Antibody Fv variants against a DUF1018 domain-containing protein

The site on this DUF1018 domain-containing protein from Acetobacteraceae posed a problem of mixed chemistry. Its helices and neighbouring loops placed methionines, alanines and a phenylalanine among charged side chains, so an antibody Fv had to cover nonpolar surface while accommodating groups that are costly to remove from water. All structures and binding outcomes described here were computed, not measured.

Target sequence: MRHSRQDQKRLLALVHIAKKDLALEDESYRSLLHRIAGQNSARGMTEKQLNDVLAEFKRLGWEKSPRKKRYVAANRASVRKIFVLWGSLRDHLACKGSRAGLRVFVERMTGVSDPNFLDDQKAQQVIEALKAMQKRKRA

Starting design: VH: QITLKESGPTLVKPTQTLTLTCTFSGFSVNAPLVFASWIRQPPGKALEWLASILFYNYTKNNPSLKSRLTVTKDTSKNQVVLTMTNMDPVDTATYYCARADPERLASFAMDVWGQGTLVTVSS VL: DIQMTQSPSSLSTSVGDRVTITCRASQGIDSFLAWYQQKPGKAPKLLIYAASRLESGVASRFSGSGSGTDFTFTISSLQPEDVATYFCQQDYSYPDTFGQGTKLEIK

Predicted starting complex, target first:
Amino acid sequence: MRHSRQDQKRLLALVHIAKKDLALEDESYRSLLHRIAGQNSARGMTEKQLNDVLAEFKRLGWEKSPRKKRYVAANRASVRKIFVLWGSLRDHLACKGSRAGLRVFVERMTGVSDPNFLDDQKAQQVIEALKAMQKRKRA
Amino acid sequence: QITLKESGPTLVKPTQTLTLTCTFSGFSVNAPLVFASWIRQPPGKALEWLASILFYNYTKNNPSLKSRLTVTKDTSKNQVVLTMTNMDPVDTATYYCARADPERLASFAMDVWGQGTLVTVSS
Amino acid sequence: DIQMTQSPSSLSTSVGDRVTITCRASQGIDSFLAWYQQKPGKAPKLLIYAASRLESGVASRFSGSGSGTDFTFTISSLQPEDVATYFCQQDYSYPDTFGQGTKLEIK
């Protein structure tokens, strides 16, 4: 009981660290929490829910390590542009422009499991692909 | 009107390297959103995803096999090529190539499959 | 890896009957699930994508539903040409994984 409560606080801190290390926007972070645990906040999650969230962060490329700065994520404007372009395709997407759908698209296009982990080159490649899809949808 | 056809050896000896080609007809492997996968099916067993080639030639290999697998494009022949090293009798399977069209489906489900080629690995 | 558990493994029923096949993912995959039909000696054919969307040219008696971890594939009225093995596949996260299949036969 007491050990479980300490573990819960430790896991919550790790979730906040992972959000920060991955430079997740609040919206993307809440979407991930909702997808994994059905909640928009990590506060009040069980130990199991927090472990499930951490496992998903690790699948998305998060490493608990002092070497977290080994890669440089794309700037926020580029990632924001990806979200905007994805949303503009809503009516033509099977997923209806969902954040889960964008995660899948980015992974299938680049091998990177979340748009917030894209480097500049891959972010630009995703932008070009989405622009091409947008242009063909009008034709 | 889009078709895929697998070609390559049907019999391979243990330890040899398998090279299979997937030829696209009615579709260019250099199209903006080309997504192609290699999938195998041992006789009477489930399908197993092997590897995919993605836009800008990024690749993903099944981690259980990743050091054995290489996927490349040959744009001059409109082909995707699978190389699988150190073949073993357990690798006996029908090998398929398949592609997705995320522009049409907004999904990476495989909408076009080749007919498959049986590769037998035996001495 | 996301394991896909499909049931039943085989099913024998009559023409005109409603057929239900289930697929369970070992973790949440939202709606990123596809259903394929495979006839003997043939490649798989895509029937359903995104859990519930019918592929072009596929008969309307086929349908899919579900999200998260539990998914259902339905044939509303079985036809003789529907004898095949049916597979689910998640396309949510690498590695892609398939169910073991359901062999559908007619009595």

Binder residues carry the prefix HC (heavy chain) or LC (light chain), and unprefixed residues belong to the target. Numbering is sequential along each chain and follows no antibody scheme.

The first variant was LC F32N/Y94R. In the starting design, LC F32 in CDR-L1 lay against A100, G101 and V104, and LC Y94 in CDR-L3 against E107 and R108. Predicted binding was weaker than that of the start, which was retained. LC N32 made no stable contact. LC R94 formed a salt bridge with E107 and a hydrogen bond to the R108 backbone, but brought its positive charge near that of R108. Lost aromatic packing, repulsion or both may have outweighed the new bonds.

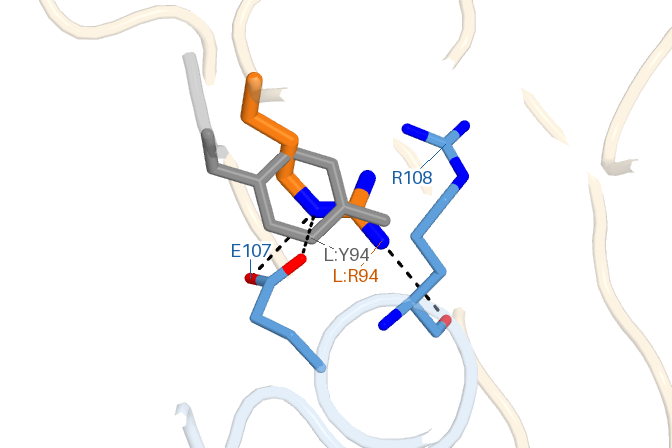
LC Y94R beside E107 and R108, with the old side chain in gray, the new one in orange and target residues in blue. Here and below, any dashes link polar atoms that lie close in one sampled model; the description keeps to bonds found in a majority of the models.

HC Y56H replaced a CDR-H2 tyrosine that rested on Q125. The variant was predicted to bind about equally well and was not kept. Histidine also rested on Q125, suggesting that a smaller ring could supply this contact.

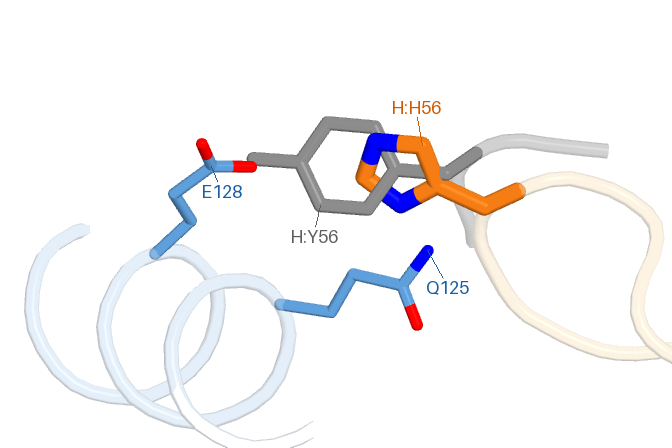
HC Y56H with Q125 and E128.

HC P32I/LC D30S changed a CDR-H1 proline that contacted R136 and a CDR-L1 aspartate that only grazed A100. The computed result was parity with the start, which remained the best design so far. Neither new residue held a contact, so both original contacts appeared dispensable in this setting.

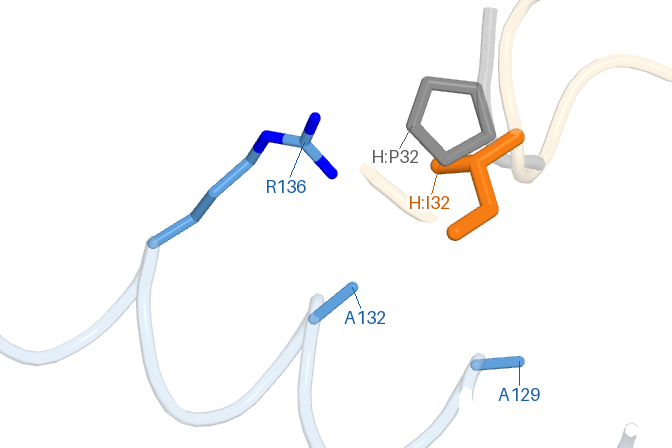
HC P32I with A129, A132 and R136.

HC L54N put a polar amide in place of a CDR-H2 leucine that lay against M109. The effect on predicted binding was an improvement, and the mutation was carried forward. HC N54 hydrogen-bonded to the backbone of R108 and M109. Nearby, HC Y56 gained a hydrogen bond to the Q125 backbone and HC Y58 reached G111, while HC F55 lost contact with M109. Backbone carbonyls near the end of a helix often lack partners, and asparagine probably satisfied groups that leucine could only cover.

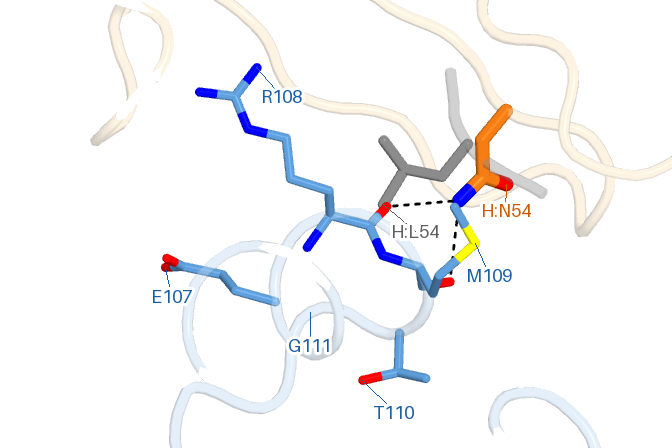
HC L54N with the target segment from E107 to G111.

HC E103V/LC D96W replaced two acids that formed salt bridges, HC E103 in CDR-H3 with R136 and LC D96 in CDR-L3 with R108. With these mutations in place, the Fv was expected to bind far worse than the best design so far, and both were discarded. The complex could not be modelled reliably, so no new contacts could be assigned. Removing partners from two arginines was a plausible cause, as was the bulk of tryptophan.

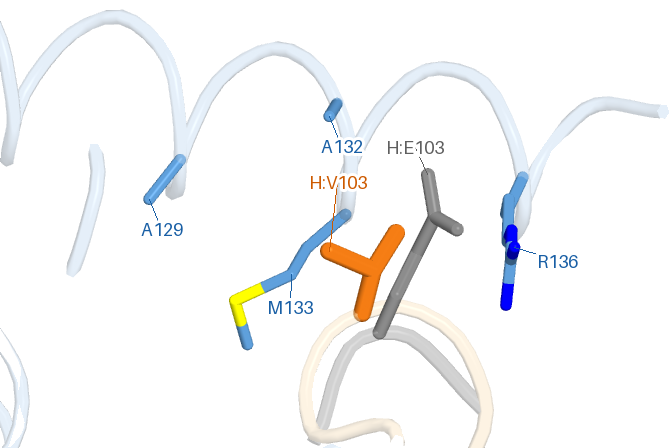
HC E103V with A129, A132, M133 and R136.

LC A50M lengthened a CDR-L2 residue that had marginal contact with A94. Predicted binding was about equal to that of the best design so far, and alanine was retained. Methionine reached both A94 and C95, but the added contact with this loop brought no evident benefit.

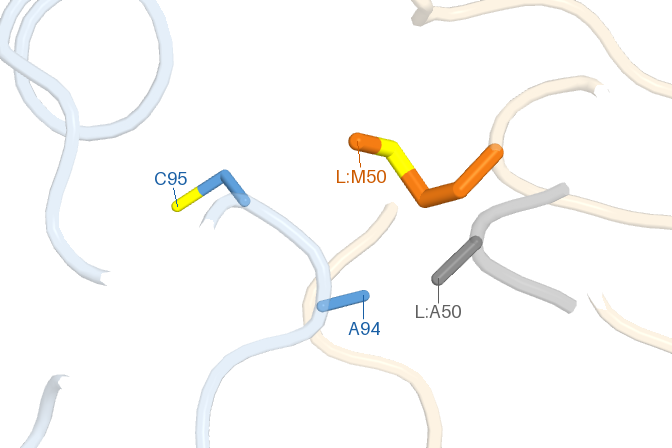
LC A50M with A94 and C95.

HC R104K exchanged one basic residue for another at a CDR-H3 position with no persistent target contact. The variant bound about equally in the prediction and was not adopted. Lysine also stayed clear of the target, which probably explained the tolerance. The neighbouring HC L105 gained contacts with H92, L93 and A94, while HC A106 lost its contact with L93.

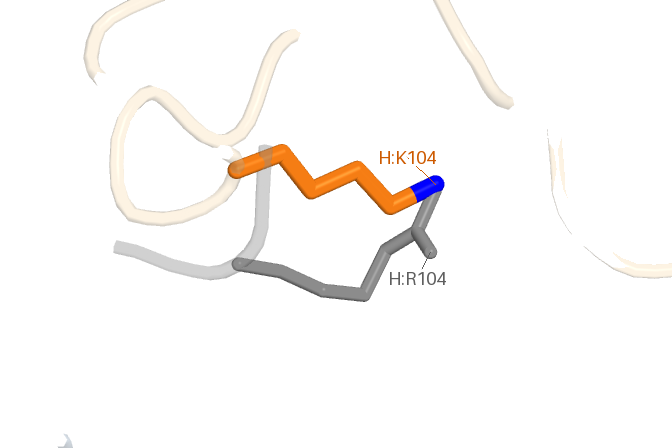
HC R104K, with the old binder overlaid on the new pose and no target residue near enough to be drawn.

HC Y56N/LC F32Y altered two aromatic residues. HC Y56 had touched M109 and Q125 and hydrogen-bonded to the Q125 backbone, and LC F32 had covered C95, G101 and V104. The computed result was a gain, and this variant became the best design so far. HC N56 kept contact with Q125, and LC Y32 with C95 and V104. Elsewhere, HC F55 regained M109 and HC L105 met H92 and L93, although HC L33, HC A106 and HC F108 lost some packing. The contacts at the mutated positions did not explain the gain, and neither mutation could be credited alone.

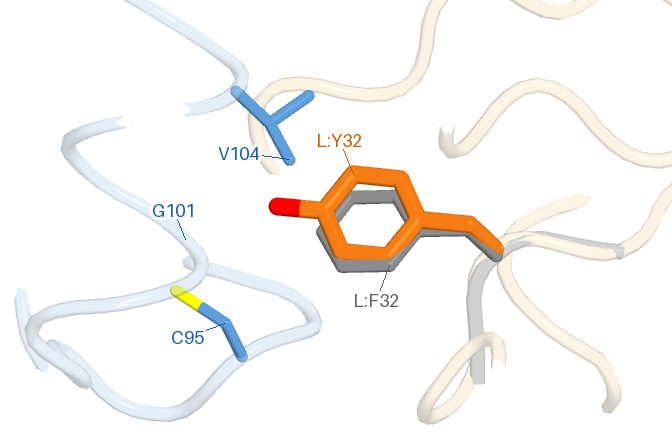
LC F32Y with C95, G101 and V104, the old binder overlaid on the new pose.

LC Y32R/D96Q removed the ring lying on C95 and V104 and the charge paired with R108. The predicted effect was a large reduction in binding, and the variant was set aside. LC R32 still touched V104 and hydrogen-bonded to the G101 backbone, while LC Q96 touched R108 without a salt bridge. A neutral amide was probably a poor substitute for a carboxylate beside this arginine, though loss of the ring may also have contributed.

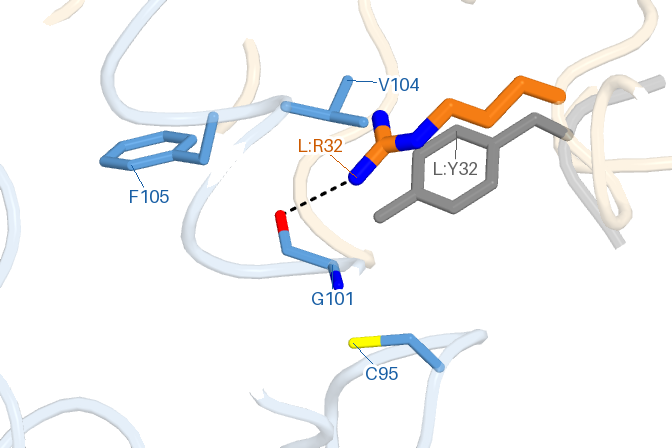
LC Y32R with C95, G101, V104 and F105.

LC Y92M changed a CDR-L3 tyrosine that sat against V104. With methionine in place, the Fv was expected to bind about the same, and tyrosine was kept. LC M92 preserved the V104 contact, suggesting that nonpolar bulk was sufficient there. The HC N54 hydrogen bond to R108 and the LC Y32 contact with C95 were lost without an apparent penalty.

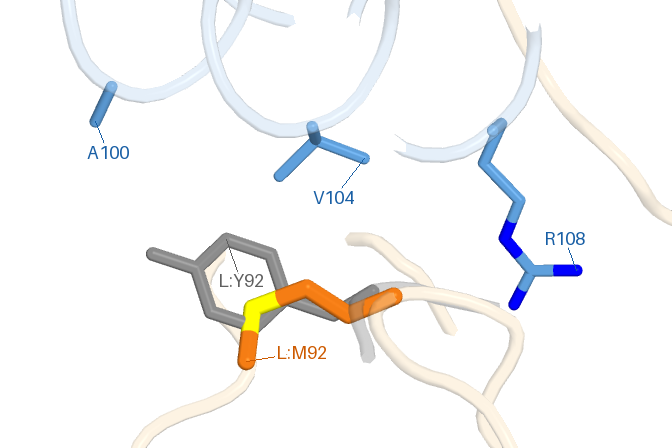
LC Y92M with A100, V104 and R108.

HC F108S/LC D30G shortened two side chains. HC F108 in CDR-H3 had packed against F105, R108 and M109, whereas LC D30 had only brushed S98 and A100. Predicted binding fell far below that of the best design so far, and neither mutation was kept. HC S108 retained only R108, and LC G30 had no stable contact. HC L105 also lost its packing with L93 and A94 and its backbone hydrogen bond to A94. Loss of the phenyl ring seemed the likelier cause, given how little LC D30 touched.

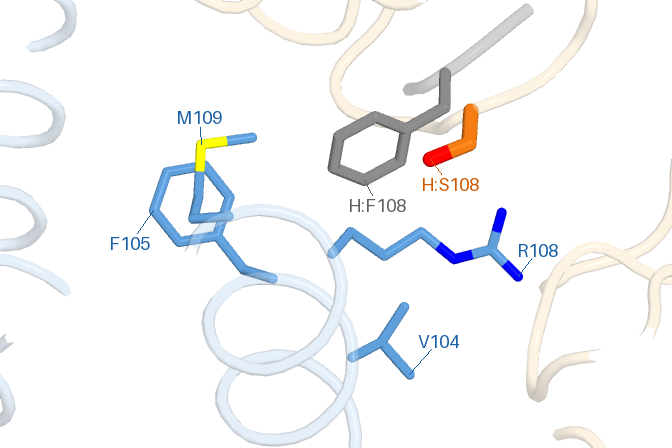
HC F108S with V104, F105, R108 and M109.

HC N54F/LC S31F introduced two phenylalanines, replacing the asparagine bonded to the backbone of R108 and M109 and a CDR-L1 serine in slight contact with A94. The variant was predicted to bind worse and was dropped. HC F54 lay against R108 and M109, and LC F31 against A94 and C95. The HC N54 hydrogen bonds were gone, as was the one between HC L105 and A94, although HC N56 gained one to the M109 backbone. As with the original leucine, nonpolar contact at HC position 54 appeared less useful than hydrogen bonding, but an effect of LC S31F could not be excluded.

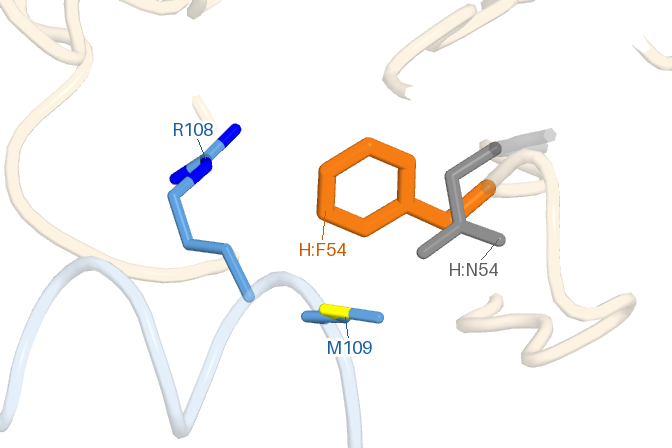
HC N54F with R108 and M109.

HC D101Q/LC Y94E removed one acid and added another. In the best design so far, HC D101 in CDR-H3 formed a salt bridge with R136, and LC Y94 lay along R108. The computed result was a loss, and the pair was not retained. HC Q101 had no lasting contact, while LC E94 both touched R108 and formed a salt bridge with it. Another acid at R108, already paired with LC D96, may have been too little to offset the loss of an R136 partner and the tyrosine ring.

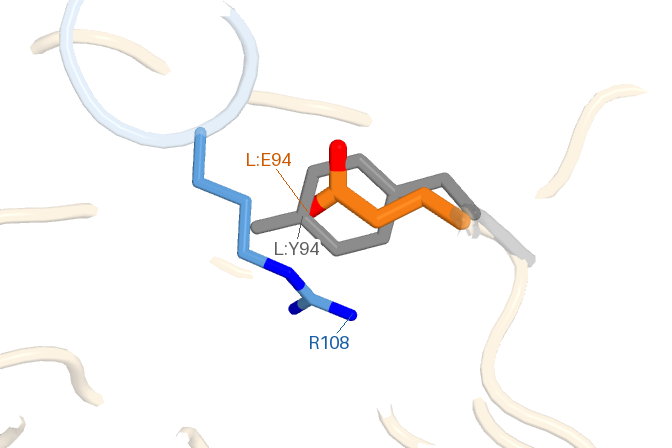
LC Y94E with R108.

HC F35Q/E103D changed a CDR-H1 phenylalanine that covered R108 and M109 and shortened the glutamate paired with R136. The effect on modelled binding was a reduction, and the best design so far was unchanged. HC D103 preserved both the packing and the salt bridge with R136, whereas HC Q35 scarcely reached R108. This pointed to the missing ring, although the mutations were not tested separately.

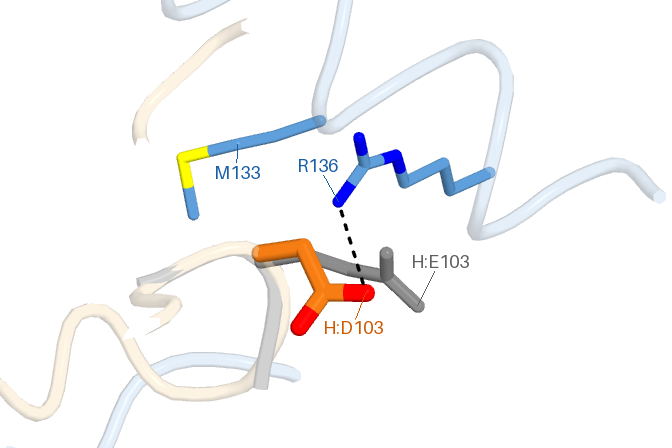
HC E103D with M133 and R136.

HC F108Q changed only the phenylalanine that contacted F105, R108 and M109. With glutamine in place, the Fv was expected to bind far worse, and phenylalanine was retained. Like serine, glutamine kept contact with R108 but lost F105 and M109. This single mutation tied a large loss to the position itself, probably because a flexible polar side chain could not replace a broad ring against the helix.

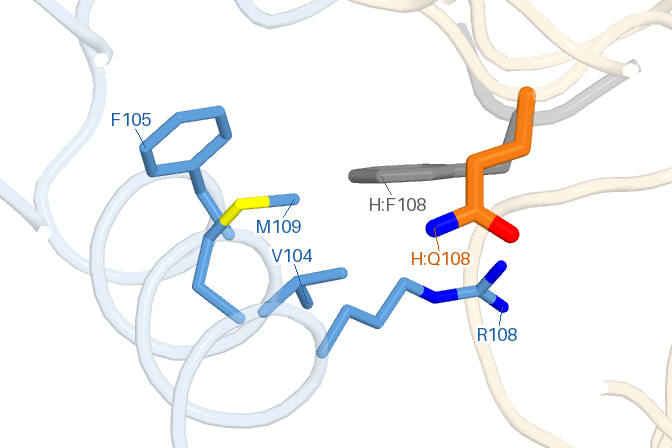
HC F108Q with V104, F105, R108 and M109.

HC P32I/P102A replaced two prolines with only slight contacts, HC P32 with A132 and R136, and HC P102 in CDR-H3 with M109 and M133. Predicted binding was better than that of the best design so far, and both mutations were carried forward. HC I32 settled against A129 and A132, and the adjacent HC L33 gained F105 and M109, while HC A102 remained marginal. The small alanines of the target helix plausibly left room for a branched side chain. However, HC P32I had given neither a stable contact nor a gain when paired with LC D30S, so any benefit from it seemed to depend on HC P102A or the other intervening changes.

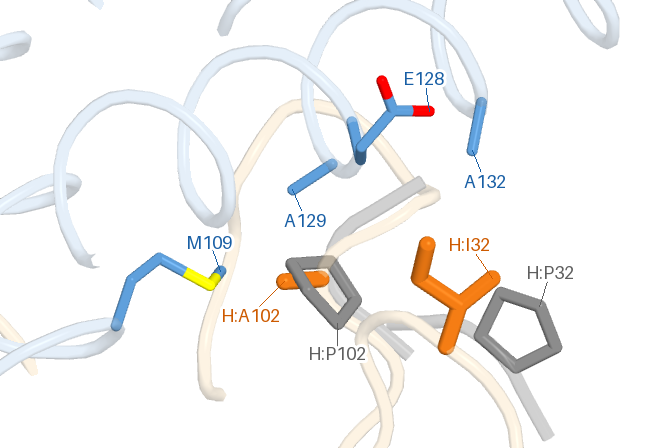
HC P32I/P102A with M109, E128, A129 and A132.

HC F108Y/LC Y32F added a hydroxyl to the ring that then contacted F105 and R108, and removed one from the ring on C95, G101 and V104. The variant was predicted to bind about equally well and was not adopted. HC Y108 touched V104 and R108, LC F32 kept the contacts of the tyrosine, and HC A106 lost W86 and F105. Either ring appeared acceptable at both positions, unless opposing effects had cancelled. Because tyrosine also gave up F105, aromatic bulk at HC position 108 may have mattered more than that particular contact.

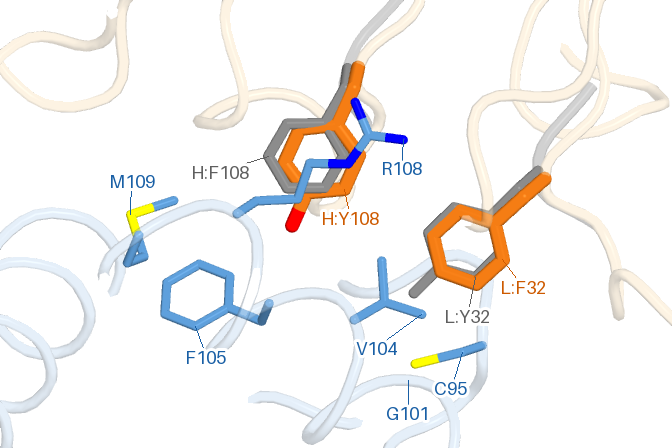
HC F108Y/LC Y32F with C95, G101, V104, F105, R108 and M109.

The best design overall carried HC P32I/L54N/Y56N/P102A and LC F32Y, and was predicted to bind far better than the start, with a confidently modelled interface.

Final design: VH: QITLKESGPTLVKPTQTLTLTCTFSGFSVNAILVFASWIRQPPGKALEWLASINFNNYTKNNPSLKSRLTVTKDTSKNQVVLTMTNMDPVDTATYYCARADAERLASFAMDVWGQGTLVTVSS VL: DIQMTQSPSSLSTSVGDRVTITCRASQGIDSYLAWYQQKPGKAPKLLIYAASRLESGVASRFSGSGSGTDFTFTISSLQPEDVATYFCQQDYSYPDTFGQGTKLEIK

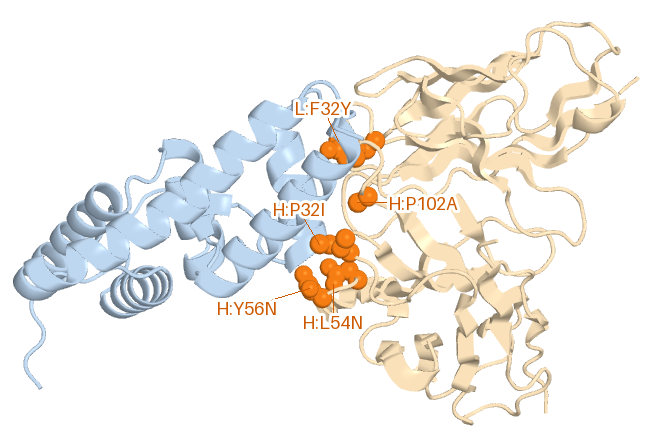
The whole final complex, with the target in pale blue, the binder in pale orange and side chains that differ from the start as orange spheres.

Taken together, the predictions favored an interface centred on R108 and M109. They favored an aromatic ring at HC position 108 and a small hydrogen-bonding side chain, asparagine, at HC position 54, the two preferences supported by single mutations. Paired mutations suggested keeping rings at HC position 35 and LC positions 32 and 94, an acid at LC position 96 for R108, and acids at HC positions 101 and 103 for R136. In the final model, nonpolar HC I32 and HC L33 covered the helix face at A129, A132 and M133, and HC L105 held the loop from H92 to A94.

The predictions were largely indifferent to the substitutions HC R104K, LC A50M and LC Y92M. They disfavored replacing the central rings with nonaromatic polar residues, covering the backbone of R108 and M109 with a nonpolar side chain, and combinations that removed acidic partners of R108 or R136. Added contact alone did not ensure better predicted binding, and the favored designs kept nonpolar packing, backbone hydrogen bonds and charge pairing together.